Designing a minibinder for a leucine-rich repeat variant protein

How can a small protein grip a helical surface where oily side chains lie among charged and polar ones? It has to shield the first kind from water without leaving the second short of partners. Here the target is a leucine-rich repeat variant protein from Streptomycetaceae, possibly a single domain of it, and the binder has 84 residues. Every structure and every change in binding described here is computed, and none is measured.

Target sequence: MEEQQPSTSAPTTGCDRSTGPDLRNGLQNDLRNDLRNDPWDDLMDQLLDDPSEEVRRAATLRTRDTAALWRAAEDVPAVRAAAAANPHAPADLLAELADDHDGDVRAAVVRNPACPPGLRHRVAAAHAQAPSPCTPKH

Starting binder: SRALLERERRRAVAALRKDGLEEIASAVESGDATEEELLDRFRQLIKMRVSPEALVEFIRFYGEWLEVMREEAAAGGEEEEEEQ

Predicted complex (target, then binder):
């Protein structure tokens, strides 16, 4: 099963145009541009431990930290749905959440623009083939 | 988008005022705050342990603010959006 998708049309993909940067500038840029500790991401990581689930949910929707999203996937359903809705959610996380017990979480996966088309089709097929097994038709 | 940002701005201002945080609310409402100022206000809100509602609304506002500023910087020109 392989899906070919047309990709890559943005000339400014954030890759370097580059240049062989100056030795000194390159080193200083690397140190100065160490964006792994963006203050926004630090604050979002801090708020993922907040006692309020609404705060954790809001931070989960905004974080760019993949490890934080994996932690949020073990939280209460509202926070798991936020992880499934996050535009930075990696595909393997979305695949995990596509099998979540909570229907709002599964819906968030399908609605996420980052959701791979094959995963979206798998979730739709599973829903169509799973007649409510816990509701004895009455 | 600028329309979504302005909605989130208004919601954040209302929540901050409900908590009695007039100085921070006014800074958000002015539209003139820099990224550094908004980060400082965010740290202040967390340290003060404000209501979850105010934190949630500030997260939503600042996240959208960053997205708008990032998009406008990539466009190469700071342009007042023409929301009429």
């Amino acid at each position: 099963m392989e899906e070919q998708q047309p990709s890559t049309s943005a000339p400014t993909t954030g890759c370097d145009r580059s240049t062989g940067p100056d030795l000194r500038n390159g080193l200083q840029n690397d140190l100065r541009n160490d964006l792994r500790n963006d203050p926004w991401d630090d604050l979002m990581d801090q708020l993922l431990d907040d006692p309020s689930e609404e705060v954790r949910r809001a931070a989960t929707l905004r974080t760019r930290d993949t490890a934080a999203l994996w932690r949020a996937a073990e939280d209460v359903p509202a926070v798991r749905a936020a992880a499934a809705a996050n535009p930075h959610a990696p595909a393997d996380l979305l695949a995990e959440l596509a099998d979540d017990h909570d229907g709002d979480v599964r819906a968030a996966v399908v609605r996420n623009p980052a959701c791979p088309p094959g995963l979206r089709h798998r979730v739709a097929a599973a829903h169509a083939q799973a007649p409510s097994p816990c509701t004895p038709k009455h | 988008s600028r329309a979504l940002l302005e909605r989130e701005r208004r919601r954040a201002v209302a929540a901050l005022r409900k908590d009695g945080l007039e100085e921070i609310a006014s800074a958000v409402e002015s539209g003139d705050a820099t990224e550094e100022e908004l980060l400082d206000r965010f740290r202040q809100l967390i340290k003060m342990r404000v209501s979850p509602e105010a934190l949630v609304e500030f997260i939503r506002f600042y996240g959208e603010w960053l997205e708008v500023m990032r998009e406008e910087a990539a466009a190469g020109g700071e342009e007042e959006e023409e929301e009429q």

The binder meets the target with its third helix (Leu39, Phe42, Arg43, Ile46) and its fourth (Pro52, Leu55, Val56, Ile59, Tyr62, Leu66). Each variant is compared with the parent, the best design so far. Replacements are always in the binder, and target residues are marked as such.

Problem: Judge the Ile59→Arg/Tyr62→Ile variant: does predicted binding drop?

Solution: Yes, steeply. In the parent, Ile59 rests against target Met44, Leu47, Ala58 and Arg62, and Tyr62 against target Trp40. The variant has no reliable placement on the target. A positive charge in a largely oily pocket, beside a target arginine, is a plausible cause, though either replacement could contribute.

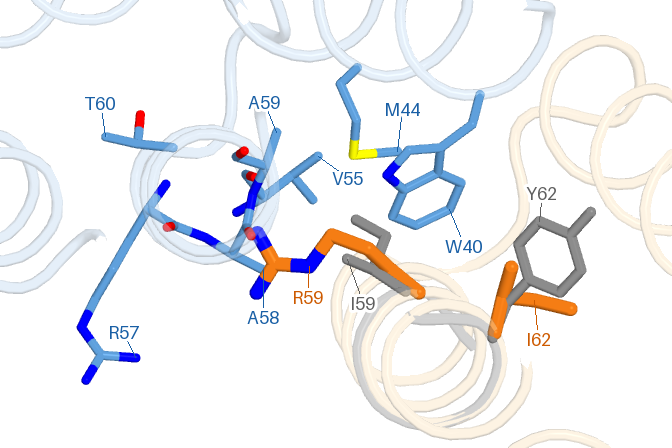
Ile59→Arg/Tyr62→Ile near target Trp40, Met44 and Ala58, with old side chains gray, new ones orange and target residues blue. These views use one predicted model apiece and draw its polar contacts as dashes; the text follows the consensus of the predictions, so the two can differ.

Problem: Characterise the predicted outcome of Arg43→Ala.

Solution: Greatly impaired binding. Arg43 lies against target Leu43, and with alanine the complex cannot be modelled with confidence. This replacement comes alone, which suggests that the position needs more reach than a methyl group offers.

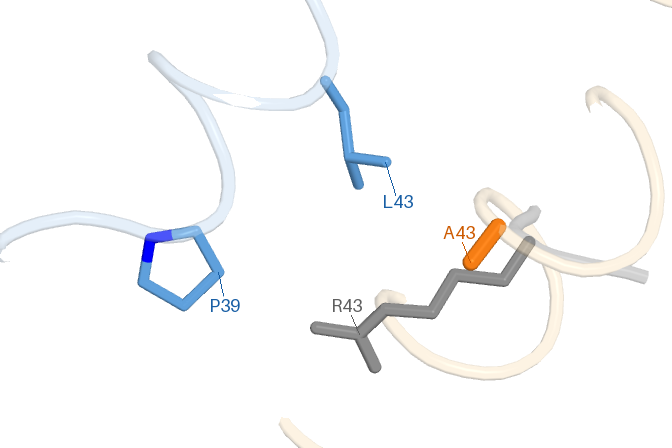
Arg43→Ala beside target Pro39 and Leu43.

Problem: Up, down or flat: how does Glu82→Ala affect predicted binding?

Solution: Flat. Position 82 is in the binder's acidic tail, and neither side chain keeps a lasting contact with the target. The starting design remains the parent.

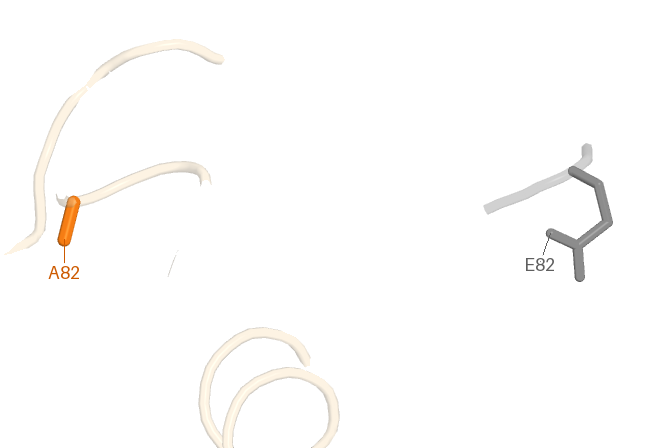
Glu82→Ala, with no target residue near enough to draw.

Problem: Does predicted binding drop with Tyr62→His/Glu64→Lys/Glu67→Asp?

Solution: Yes, it falls far. Tyr62 covers target Trp40 in the parent, while both glutamates graze target Arg62. The variant finds no dependable position. Lysine may repel that arginine, but its effect cannot be separated from the other changes.

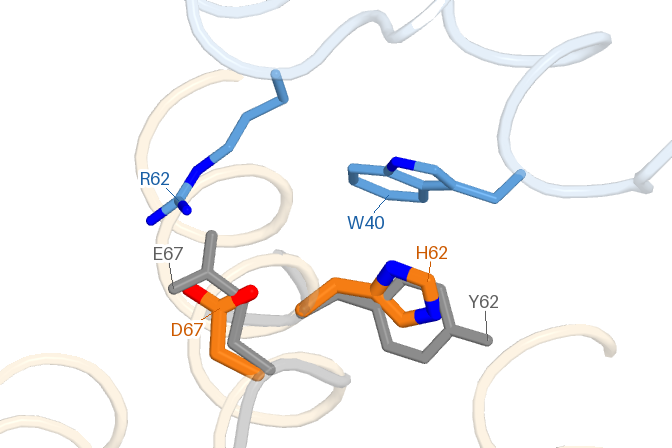
Tyr62→His and Glu67→Asp with target Trp40 and Arg62.

Problem: What binding outcome is expected of Leu39→Phe/Val56→Ala/Glu64→Asp?

Solution: Severely impaired binding. Leu39 touches target Pro39, Val56 sits on target Glu54, Val55 and Ala58, and Glu64 brushes target Arg62. Adding bulk at one contact while trimming others may spoil the fit, but the variant's placement is too uncertain to show how.

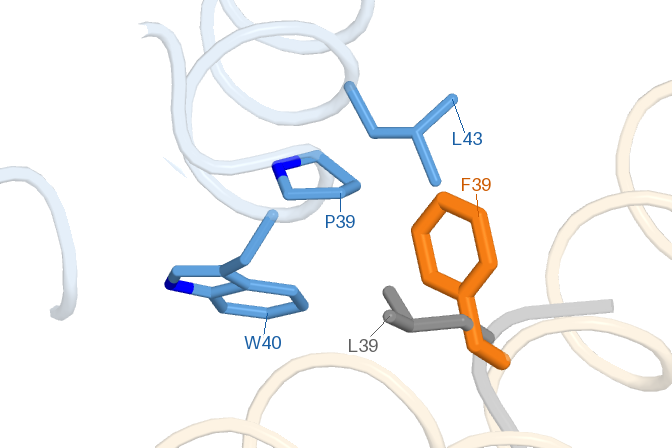
Leu39→Phe near target Pro39, Trp40 and Leu43.

Problem: Does Leu66→Met send predicted binding up or down, or leave it flat?

Solution: Flat. Methionine lies against target Trp40 just as leucine does, and either nonpolar chain seems adequate. The parent keeps leucine.

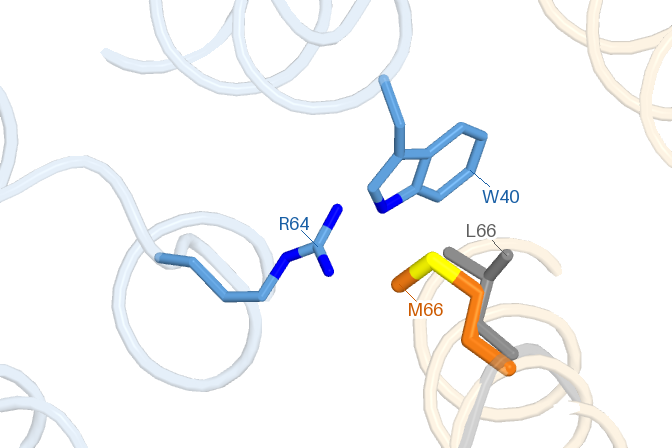
Leu66→Met with target Trp40 and Arg64.

Problem: Judge Leu39→Asn/Met69→Arg: does predicted binding drop?

Solution: No, it climbs, and this variant becomes the parent. Asn39 keeps leucine's contact with target Pro39, and position 69 has no steady target contact before or after. A polar residue may suit the edge of the patch, but the contacts do not explain the gain or assign it to either replacement.

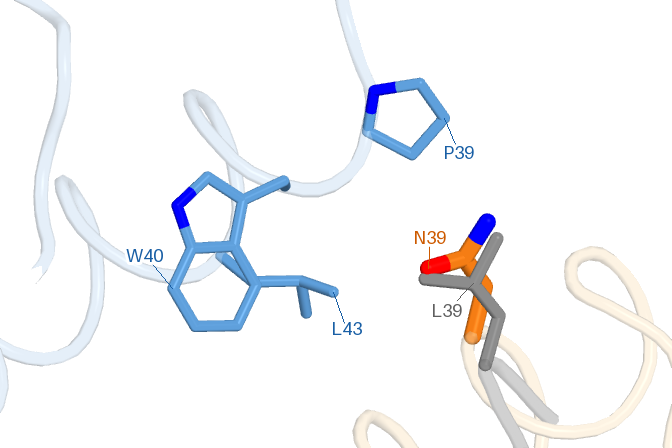
Leu39→Asn next to target Pro39, Trp40 and Leu43.

Problem: Characterise the computed outcome of Val56→Ile/Arg60→Asp/Gly63→Ile.

Solution: Much weaker binding. Asp60 trades a like-charge encounter with target Arg57 for a salt bridge to target Arg62, and Ile63 presses on target Trp40 and Arg62, which glycine only skims. However, Ile56 keeps only target Ala58 of valine's partners, Pro52 leaves target Ser52, and Ile59 loses target Ala58. The larger side chains may prop the helix away, at a cost that the salt bridge cannot repay.

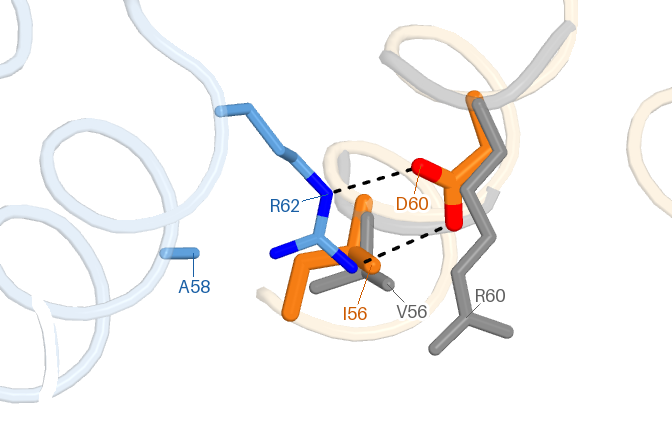
Val56→Ile and Arg60→Asp with target Ala58 and Arg62.

Problem: Answer with up, down or flat: how does Phe42→Tyr/Leu66→Tyr affect modelled binding?

Solution: Down, a long way. Phe42 nestles among target Leu43, Met44 and Leu47, and Leu66 meets target Trp40. No trustworthy complex emerges for the variant. Burying a hydroxyl at 42 could be costly, as could crowding a ring into 66.

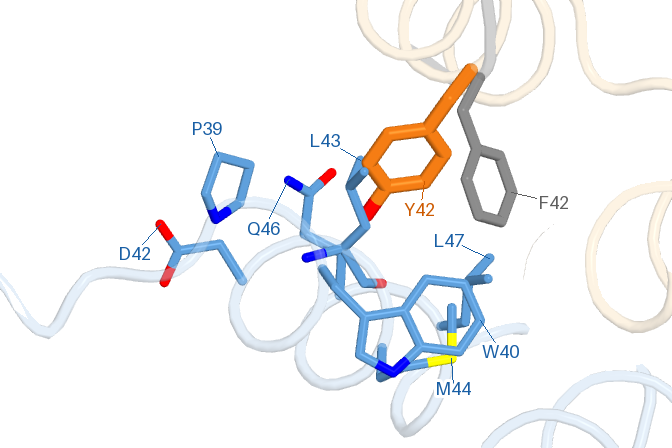
Phe42→Tyr amid target Trp40, Leu43, Met44 and Leu47.

Problem: Is binding predicted to drop with Arg43→Gln/Arg60→Asn/Tyr62→Gln?

Solution: No, it rises, and all three replacements pass into the parent. Arg43 by now only grazes target Pro39 and Leu43, whereas Gln43 rests on that leucine and hydrogen-bonds to target Gln46. Asn60 removes the positive charge near target Arg57 and makes a backbone hydrogen bond with target Arg62. Gln62 retains the contact with target Trp40, and Asn39 moves from target Pro39 to target Leu43. Neutral amides appear to suit these borders, though the credit belongs to the set.

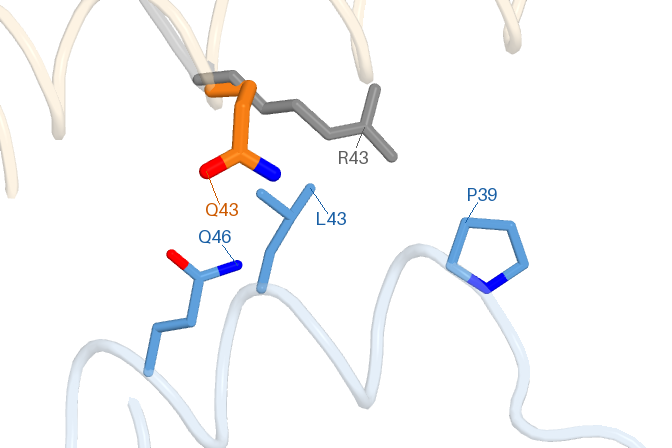
Arg43→Gln with target Pro39, Leu43 and Gln46.

Problem: Describe the predicted outcome of Phe42→Trp/Pro52→Leu/Leu66→Phe.

Solution: Heavily impaired binding. The parent fits Phe42 against target Trp40, Leu43, Met44 and Leu47, Pro52 against target Ser52, and Leu66 against target Trp40. All three side chains grow, and the binder no longer settles convincingly, perhaps for lack of room.

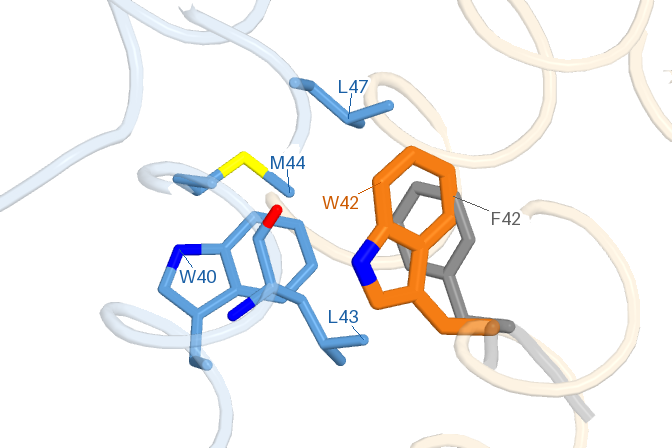
Phe42→Trp among target Trp40, Leu43, Met44 and Leu47.

Problem: Up, down or flat: where does Pro52→Arg/Asn60→His take predicted binding?

Solution: Down, sharply. Arg52 still touches target Ser52, but His60 lies on target Ala58 in place of the backbone hydrogen bond with target Arg62. The binder shifts, Gln43 loses its bond to target Gln46, and Ile59 loses target Ala59. Local changes thus seem able to unseat contacts on the other helix.

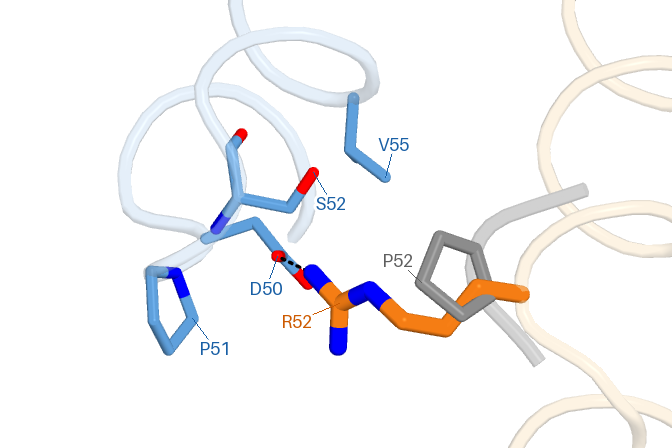
Pro52→Arg near target Asp50, Pro51, Ser52 and Val55.

Problem: Judge the Gln62→Leu/Leu66→Met variant: does computed binding drop?

Solution: Yes, it drops. Both positions stay on target Trp40, which Glu35 now joins, and Ile46 gains target Leu43. But Asn39 leaves that leucine, Gln43 loses its hydrogen bond to target Gln46, and Ile59 parts from target Ala59. Since Met66 alone made little difference in an earlier parent, Leu62 is the likelier cause.

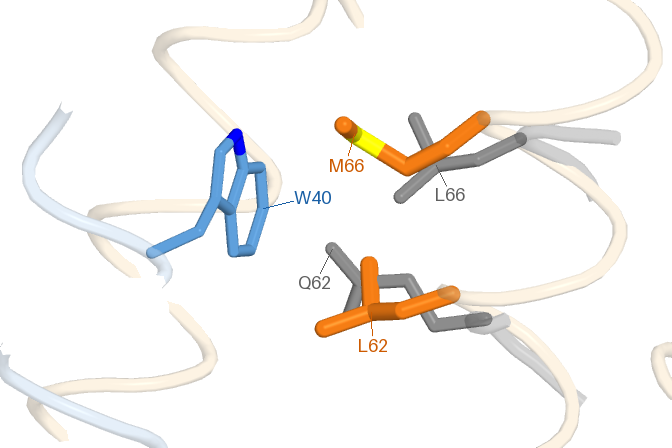
Gln62→Leu and Leu66→Met beside target Trp40.

Problem: Characterise the expected outcome of Asn39→Thr/Leu55→Asp.

Solution: Greatly impaired binding. Asn39 touches target Leu43 and Leu55 covers target Val55, while the variant has no credible placement. A carboxylate against valine would give up water and get no polar partner in return, so Asp55 is suspect, although Thr39 may share the blame.

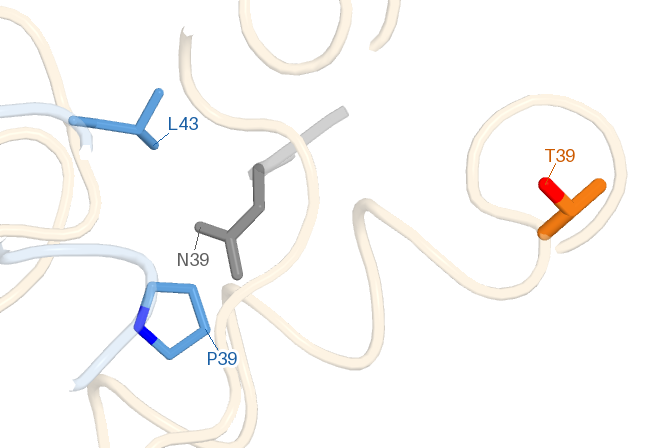
Asn39→Thr near target Pro39 and Leu43.

Problem: Answer with up, down or flat: how does Ile59→Met affect predicted binding?

Solution: Down, by a wide margin. Ile59 now fits among target Trp40, Met44, Leu47, Ala58, Ala59 and Arg62, and methionine leaves the docking uncertain. Both are nonpolar, so the pocket apparently needs isoleucine's compact, branched shape. That also fits the earlier result with arginine.

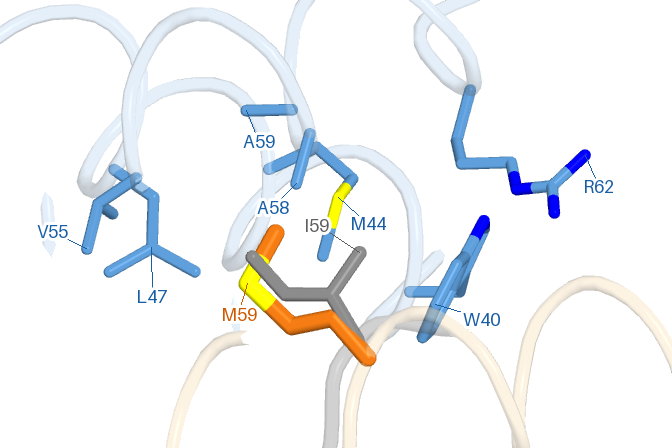
Ile59→Met surrounded by target Trp40, Met44, Leu47, Ala58 and Arg62.

Problem: Does predicted binding drop with Gly63→Ala?

Solution: No, it climbs, and Ala63 joins the parent. The added methyl turns a glancing approach to target Trp40 and Arg62 into real packing, and Asn60 gains a hydrogen bond to that arginine. Alanine probably fills a small gap and steadies the helix, without the bulk of the isoleucine tried earlier.

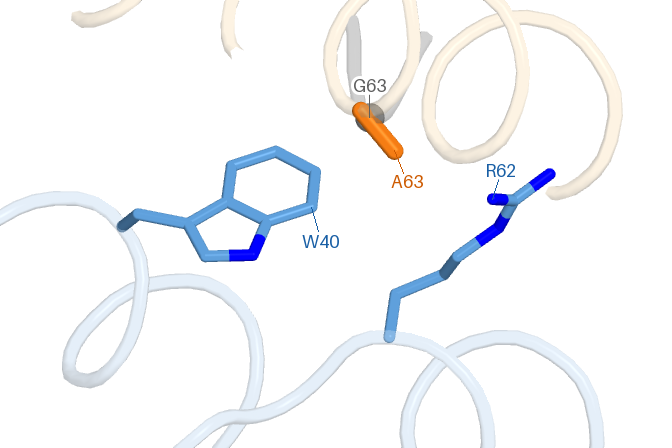
Gly63→Ala with target Trp40 and Arg62.

Problem: Characterise the predicted outcome of Leu66→Met in this parent.

Solution: Essentially unchanged binding. Again either side chain reaches target Trp40, so the tolerance survives changes nearby. Leucine stays.

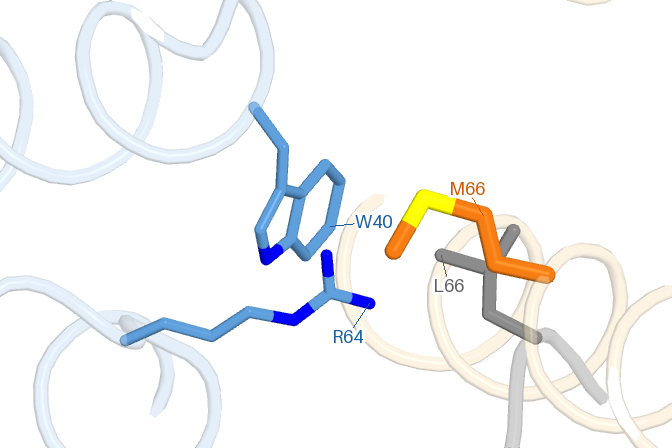
Leu66→Met alongside target Trp40 and Arg64.

Problem: Up, down or flat: what does Ile46→Leu/Glu64→Pro do to modelled binding?

Solution: Down, steeply. Leu46 adds target Leu43 to its contact with target Leu47, and Arg70 gains a salt bridge to target Asp38. Yet Pro64 gives up the salt bridge that Glu64 now makes with target Arg62. Gln43 loses target Leu43 and Gln46, and Ile59 loses target Ala59. Proline may also distort the helix, though neither replacement is tested alone.

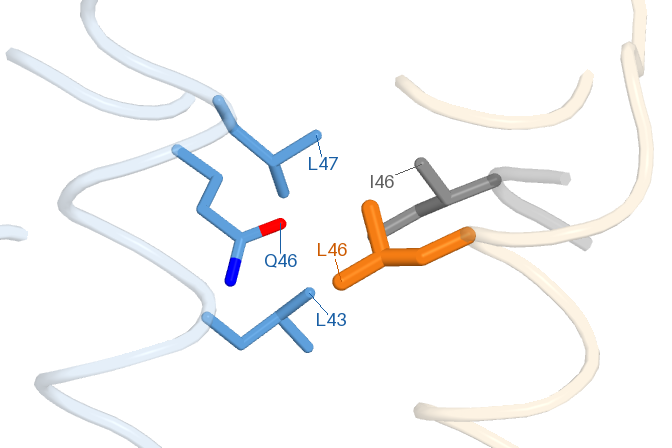
Ile46→Leu near target Leu43, Gln46 and Leu47.

The best design is the Gly63→Ala variant, which also carries Leu39→Asn/Met69→Arg and Arg43→Gln/Arg60→Asn/Tyr62→Gln. Its interface is modelled with confidence, and its predicted binding is far better than the starting design's.

Final binder: SRALLERERRRAVAALRKDGLEEIASAVESGDATEEELNDRFQQLIKMRVSPEALVEFINFQAEWLEVRREEAAAGGEEEEEEQ

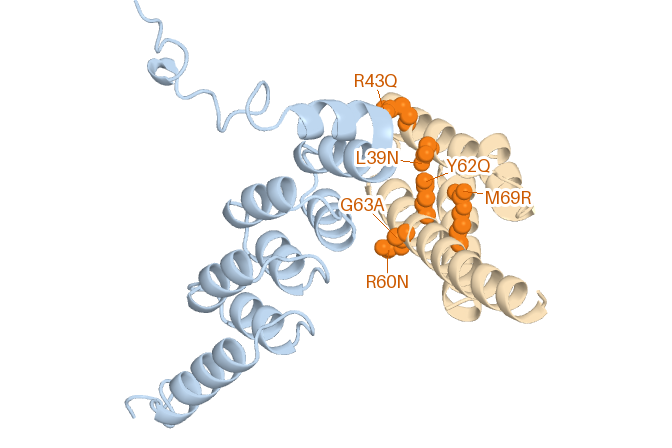
The whole final complex, with the target pale blue, the binder pale orange and side chains that differ from the start as orange spheres.

For this target, the predictions favor a closely fitted nonpolar center. Binder Phe42 and Ile59 carry it, against the patch of target Trp40, Leu43, Met44, Leu47 and Ala58, supported by Ile46, Pro52, Leu55 and Val56. Position 63 does best with a small methyl group, and 66 accepts leucine or methionine against target Trp40.

Around that center they favor polar side chains: Gln43 reaching target Gln46, Asn60 and Glu64 meeting target Arg62, and Asn39 and Gln62 at the margins. The amides arrived in groups, so their separate worth is uncertain. The clearest things to avoid are alanine at 43 and methionine at 59. Combined replacements also warn against charge in the oily center, larger rings at 42 or 66, leucine at 62 and proline at 64.